A binder for this site on the DUF5071 domain-containing protein from Chitinophaga had to solve a problem of mixed chemistry. Aromatic side chains lay among acidic and basic ones, and covering such a surface risks stripping water from a charge without giving it a partner. All structures and outcomes here were predicted by a model, and none was measured in an experiment.

Target sequence: MKSYIPKAKDDLQAVSILEELPFEEVRMDVTRLLEWVQDLRWHVSRPIGEYLAPHVNEIKDEILQVFSTDDDEWKFSIMAGLIKQAPIKLDEELEVVIKRMRDSPTQREEDADLKWIAEKILN

Starting binder, a 76-residue minibinder: PPLTLAQLIDKLARKIQRRLAYRREYGGKKVPGLPVIPMDEQDERIAKMTLEELKAWVIANFPWSLEFNRKLFNGP

Structure prediction before any mutation:
């Protein structure tokens, strides 16, 4: 396993290594890194989300893969810890999904605050 | 409107419960082909708590997570 992929929720040594690497060196592991952004209570989640945020549009397919699951709390964590932190305009494909969560959420999505965080991202 | 501290604690505790319920039900299999991040001892202990026990535990053990959620939901 690569040294920049956490081994535990508080593996901040792995995060320190990640933060020193160019994105292109970790690009193949984005899906694995997103798994560590599943719960913003974990010490590693916010720094990883922030590291990935400038690259949000480059990793849109990996994000959409998460959004295709029914793990709504994982979606919330990515939206709050990664997407909301992005310093650039979101790709249209991401924007469409987030607008649907704002405008036509399921009850489960509302329970997970997906409508609420979608509003914060888009407004 | 801003959430009170009690509402923030309740919201965080419920998010933790939903997260752990999902992981137990699906064994962490969220994306085909990805390795599963296993539940650790803390996760297993939390999964056995009532909501009220978890709220008390959040206060005692996750003050930095409460501050993050306060800023997220209420603003700086």
């Amino acid at each position: 396993m690569k040294s920049y992929i956490p081994k535990a929720k508080d593996d901040l040594q792995a995060v320190s290594i990640l933060e020193e690497l160019p994105f292109e060196e970790v690009r193949m592991d984005v899906t694995r890194l997103l798994e560590w952004v599943q719960d913003l209570r974990w010490h590693v989640s916010r720094p990883i989300g922030e590291y990935l945020a400038p690259h949000v549009n480059e990793i849109k397919d990996e994000i959409l893969q998460v959004f295709s699951t029914d793990d709504d709390e994982w979606k919330f964590s990515i939206m709050a810890g990664l997407i909301k932190q992005a310093p650039i305009k979101l790709d249209e494909e991401l924007e469409v999904v987030i607008k649907r969560m704002r405008d036509s959420p399921t009850q489960r999505e509302e329970d997970a605050d997906l409508k609420w965080i979608a509003e914060k991202i888009l407004n | 409107p801003p959430l009170t501290l009690a509402q923030l604690i309740d919201k965080l505790a419920r998010k933790i419960q939903r997260r752990l319920a999902y992981r137990r039900e699906y064994g962490g299999k969220k994306v085909p082909g990805l390795p599963v991040i296993p539940m650790d001892e803390q996760d297993e202990r939390i999964a056995k708590m009532t909501l009220e026990e978890l709220k008390a535990w959040v206060i005692a053990n996750f003050p930095w997570s409460l501050e993050f959620n306060r800023k997220l939901f209420n603003g700086p």

Each candidate carried mutations in the binder and was compared with the baseline, the best design so far. Its mutations were kept only if it ranked higher.

## Candidate 1: L72R

Binder L72, in helix 4, rested against target F76, A80 and W116. With arginine there, computed binding went down sharply. R72 only grazed target W116, suggesting that a charged side chain was a poor substitute for leucine on this nonpolar patch.

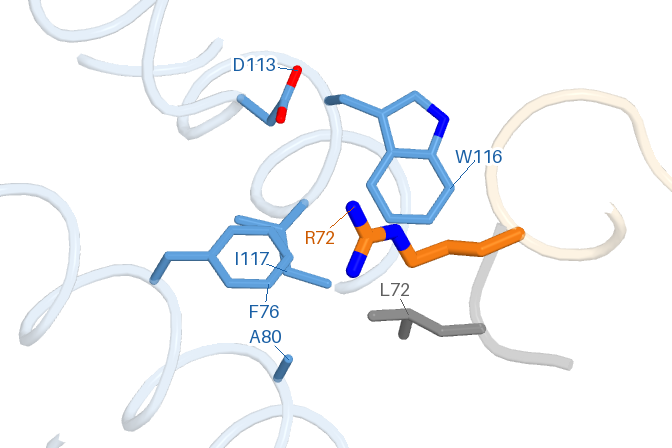
L72R, with the old side chain in gray, the new one in orange, and target residues including F76, A80 and W116 in blue. Dashes in these pictures mark polar contacts in a single prediction; the text goes by what most predictions agree on, which may be fewer bonds.

## Candidate 2: P35Y

In strand 2, binder P35 lay against target R32. The tyrosine candidate ranked about level with the baseline. Y35 made backbone hydrogen bonds to target E35 and Q38, but binder R19 and Y22 lost hydrogen bonds, which may have offset the gain.

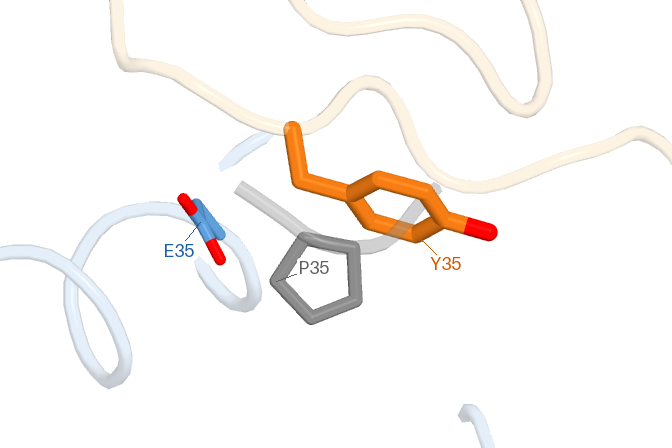
P35Y beside target E35, with the old binder laid onto the new pose.

## Candidate 3: R19K and F68V

Binder R19, in helix 1, formed a salt bridge with target D71 and hydrogen-bonded to the backbone of target Q38 and E73. Binder F68, in helix 4, touched target L40 and R46. Computed binding hardly moved. K19 kept the salt bridge, while V68 just brushed target L40, so the ring at 68 appeared dispensable here.

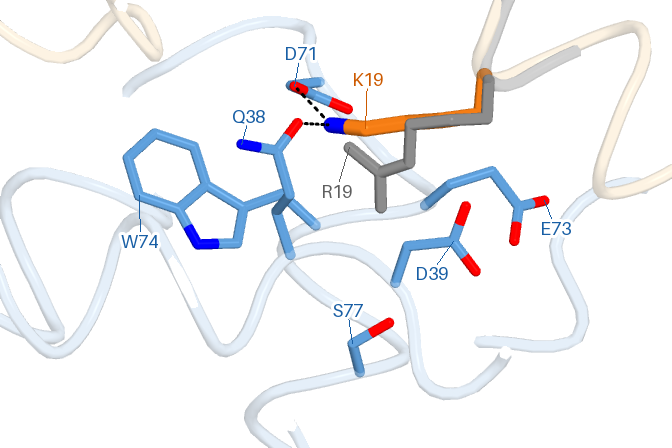
R19K among target Q38, D71 and E73.

## Candidate 4: F73Y

Binder F73, in helix 4, contacted target F76, D113 and W116. Adding a hydroxyl left the ranking about the same. Y73 hydrogen-bonded to target D113 and stayed on W116 but left F76, while binder K15 lost its salt bridge to that aspartate. The exchange was probably about even.

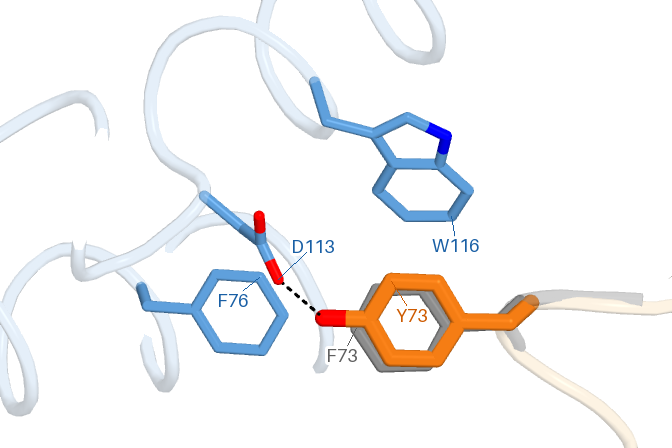
F73Y with target F76, D113 and W116.

## Candidate 5: I16M

Binder I16, in helix 1, leaned on target R41. Methionine scored neither clearly above nor below it. M16 touched the same arginine, so either nonpolar side chain seemed adequate.

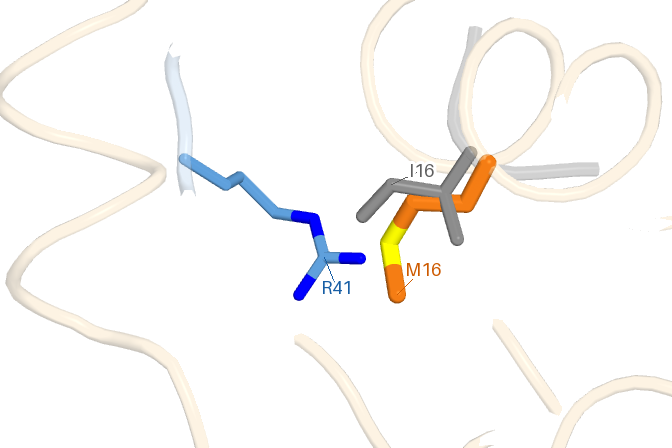
I16M next to target R41.

## Candidate 6: K15R and R18E

In helix 1, binder K15 paired with target E73 and D113 and touched F76, while binder R18 paired with target E73 and bonded to the backbone of D111. This candidate ranked far lower. R15 kept both salt bridges, but E18 found no lasting partner. Placing a carboxylate near an acidic surface was a plausible cause, although this pair alone could not separate the mutations.

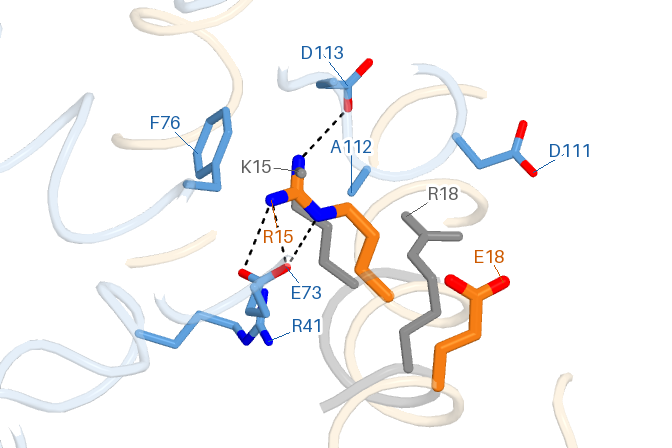
K15R and R18E near target E73, F76, D111 and D113.

## Candidate 7: F73Q

Glutamine replaced the binder ring that lay against target F76, D113 and W116. The result scored far below the baseline. Q73 retained only target W116. Lost packing may have mattered in this background, though the contacts did not fully explain so large a drop.

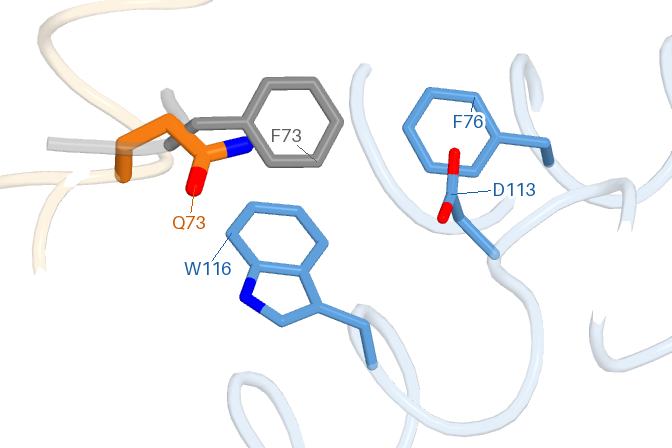
F73Q with target F76, D113 and W116.

## Candidate 8: K30L

Binder K30, in strand 1, paired with target D71, hydrogen-bonded to Q38 and touched W74. Computed binding was essentially unchanged with leucine. L30 made no persistent contact, so the lysine's interactions apparently added little, as can happen when water competes for polar groups.

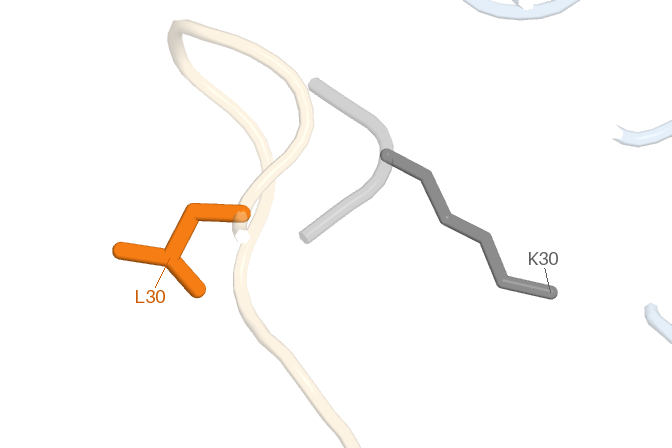
K30L, with the old binder laid onto the new pose and no target residue near enough to draw.

## Candidate 9: F62E

Binder F62 sat in a loop against target R41. With glutamate, computed binding went up, and this candidate became the baseline. E62 formed a salt bridge with the same arginine, which probably favored an opposite charge over an aromatic neighbor.

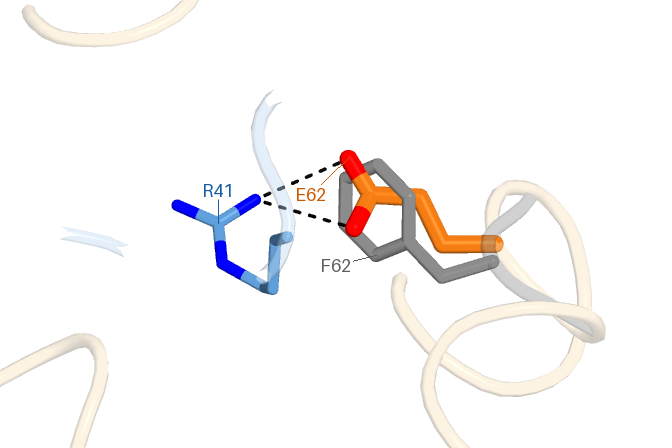
F62E beside target R41.

## Candidate 10: P32A and P35Y

Binder P32, in a loop, had no stable contact, and binder P35 now only skimmed target E35. The double mutant ranked higher, and both mutations were carried forward. A32 made a backbone hydrogen bond to target Q65, Y35 did likewise with target E35 and Q38, and binder L34 settled against target Q65, V66 and W74.

Proline restricts the backbone and lacks an amide hydrogen, so removing both may have helped this segment fit. P35Y alone had been neutral on an earlier baseline, and P32A was never tested alone.

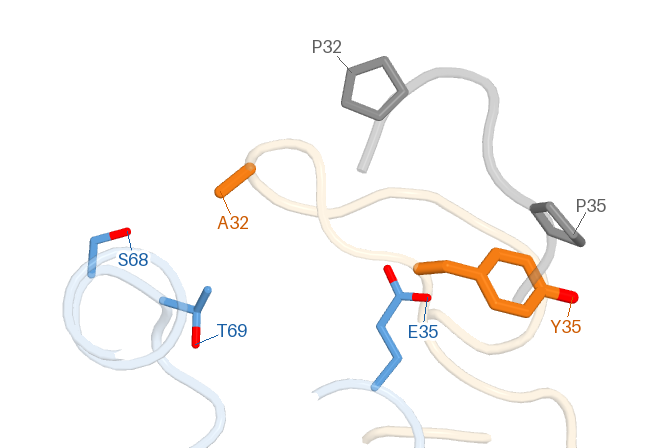
P32A and P35Y near target E35, S68 and T69, with the old binder laid onto the new pose.

## Candidate 11: Y22F and V36E

Binder Y22, in helix 1, lay on target D70 and D71 and hydrogen-bonded to the former. Binder V36, in strand 2, scarcely reached target Q38. The ranking held about steady. F22 kept the packing without the hydrogen bond, and E36 gained a salt bridge to target R32. These effects may have been small or may have cancelled.

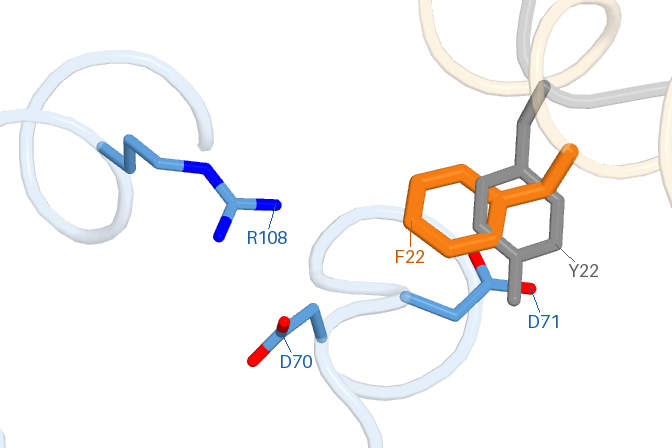
Y22F with target D70, D71 and R108.

## Candidate 12: K15R and F73N

Binder K15 bridged target E73 and D113, while binder F73 covered target F76, D113 and W116. Changing both left computed binding about where it was. R15 kept the bridge to target D113, and N73 touched target W116 and made a backbone hydrogen bond to K120. Binder R18 also gained a bridge to target D113. These additions may have compensated for the ring, whose loss had been costly with glutamine.

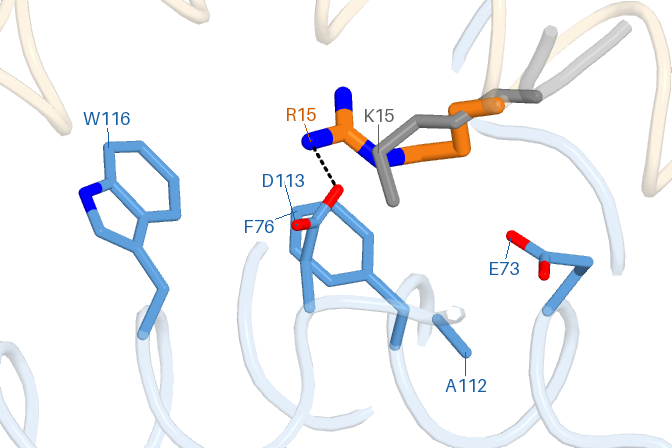
K15R among target E73, F76, D113 and W116.

## Candidate 13: K15R

Here arginine alone replaced the binder lysine between target E73 and D113. It ranked alongside the baseline. R15 preserved both salt bridges, the packing on target F76 and a hydrogen bond to the backbone of target A112. Either base seemed to serve, which pointed to R18E as the likely liability in candidate 6, although the baseline had since changed.

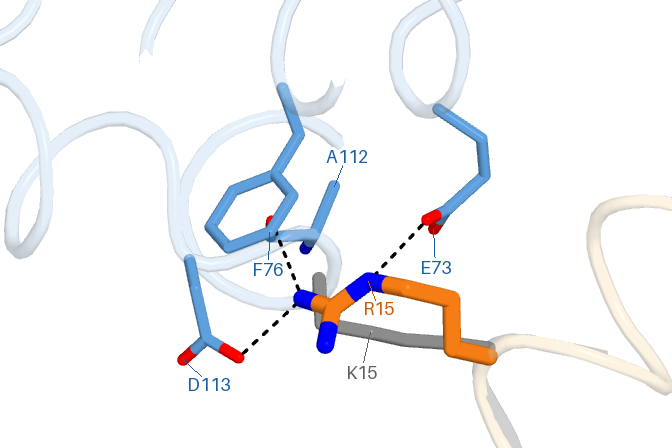
K15R with target E73, F76, A112 and D113.

## Candidate 14: K15N and R23Y

Binder K15 paired with its two target acids, and binder R23, also in helix 1, touched target W42 near the like charge of target K9. This candidate scored below the baseline. N15 kept just a hydrogen bond to target E73, while Y23 still contacted target W42. The lost salt bridges were a likely cause, but neither mutation was isolated.

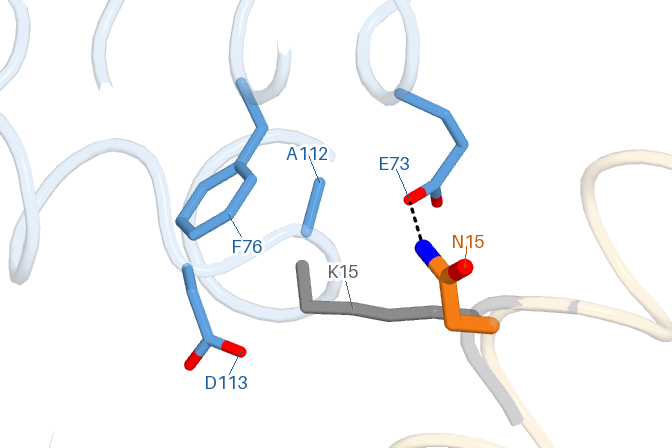
K15N near target E73, F76 and D113.

## Candidate 15: Y35H and F73Y

Binder Y35 held target E35 and Q38 through backbone hydrogen bonds, and binder F73 met target F76, D113 and W116. Computed binding showed no clear shift. H35 kept those bonds and added others to target R32 and E35. Y73 bonded to target D113 as binder K15 lost its bridge there. The extra hydrogen bonds apparently brought little net benefit.

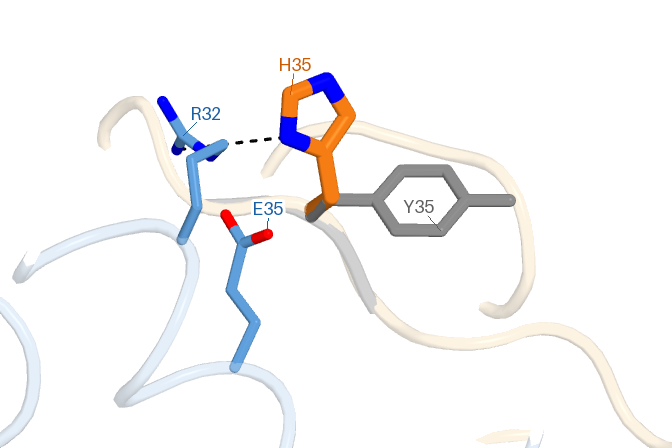
Y35H beside target R32 and E35.

## Candidate 16: F73Y

Tyrosine alone now replaced binder F73 against target F76, D113 and W116. The candidate roughly tied with the baseline. As in candidate 4, Y73 gained a hydrogen bond to target D113 while binder K15 lost its salt bridge, suggesting that the aspartate merely swapped partners.

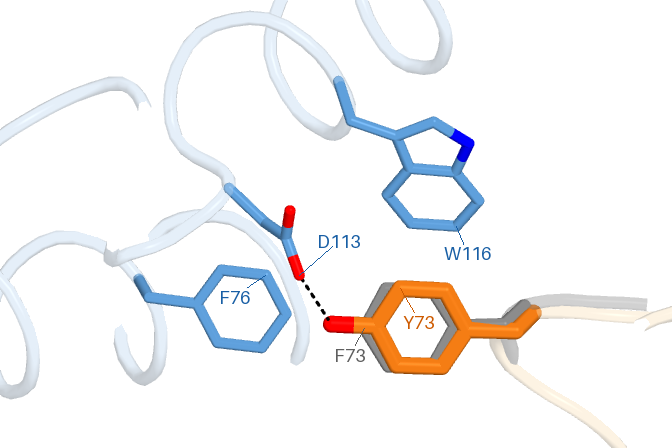
F73Y near target F76, D113 and W116.

## Candidate 17: I37K and F73I

Binder I37, in a loop, nestled against target W36, Q38 and W42, and binder F73 against target F76, D113 and W116. Computed binding went down. K37 kept its neighbors and added target E35, whereas I73 reached only target W116. A charge beside tryptophans, reduced packing at 73, or both could have been responsible.

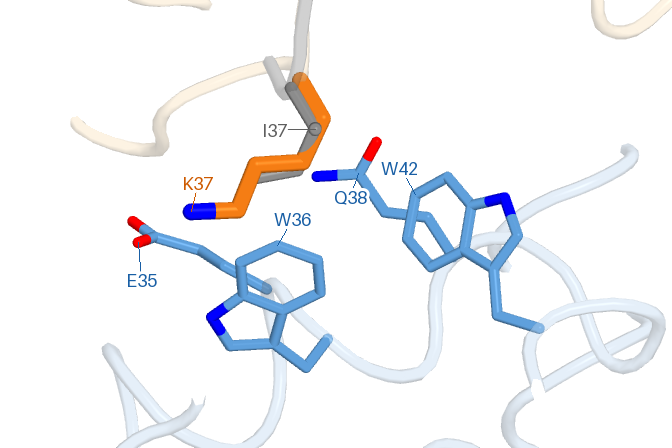
I37K among target E35, W36, Q38 and W42.

## Candidate 18: R18N and D40Y

Binder R18 formed a salt bridge with target E73, and binder D40, in a loop, formed one with target K9. The pair of mutations ranked lower. N18 and Y40 hydrogen-bonded to the same respective residues, but both salt bridges vanished, as did one from binder D43 to target K9. Neutral contacts probably could not replace this charge pairing, though each mutation's share was unknown.

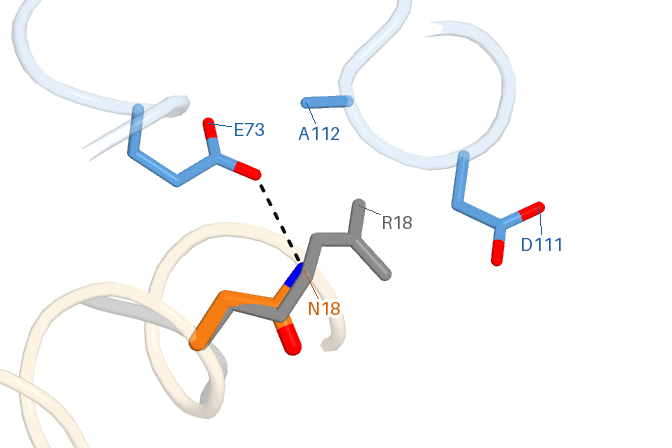
R18N with target E73, D111 and A112.

## Candidate 19: R19M and W64D

In this baseline, binder R19 paired with target D39 and E73 but sat near the positive target R41. Binder W64, in helix 4, touched target R41 and H43. The candidate scored above the baseline and replaced it. M19 still packed against target D39 and E73, D64 formed a salt bridge with target R46, and binder R23 took up pairing with target D39, although it also neared target R41. Less repulsion at 19, the new bridge at 64, or both may have helped.

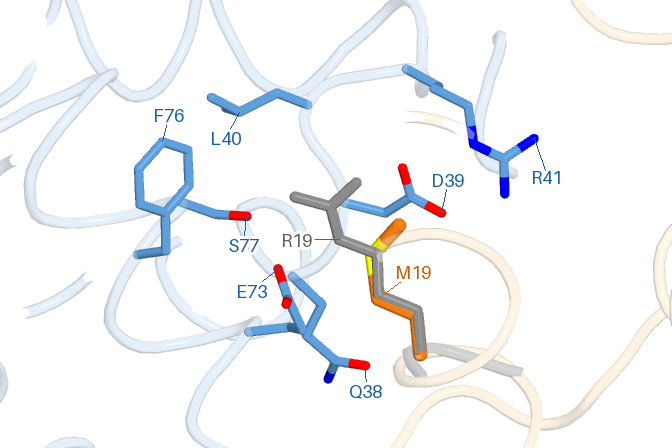
R19M among target D39, R41 and E73.

## The final design and what the target favored

Candidate 19 was the best overall. It carried F62E, P32A, P35Y, R19M and W64D, and ranked far higher than the start.

Final sequence: PPLTLAQLIDKLARKIQRMLAYRREYGGKKVAGLYVIPMDEQDERIAKMTLEELKAWVIANEPDSLEFNRKLFNGP

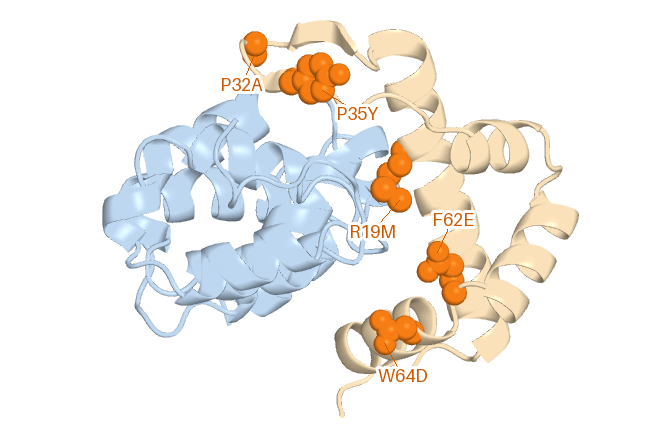
The final complex, with the target in pale blue, the binder in pale orange and side chains that differ from the start as orange spheres.

The predictions favored matching charge locally. Binder K11, R18 and either lysine or arginine at 15 faced the acidic patch of target E73 and D113. Binder D40, E62 and D64 answered target K9, R41 and R46, respectively, with the benefit isolated only for E62. Uncharged methionine suited binder position 19, where both kinds of target charge lay close.

Nonpolar packing came from binder L72 on target F76, A80 and W116, binder L34 on target V66 and W74, and binder I37 on target W36 and W42. Phenylalanine or tyrosine was the most dependable choice at binder 73, although asparagine was tolerated alongside K15R. Binder positions 32 and 35 fared best with both prolines replaced and their backbones hydrogen-bonded to the target.

The predictions argued most directly against arginine at binder 72 and glutamine at 73. Less certainly, because the mutations came in pairs, they disfavored reversing the charge at binder 18, removing it at 15, 18 or 40, and combining lysine at 37 with isoleucine at 73.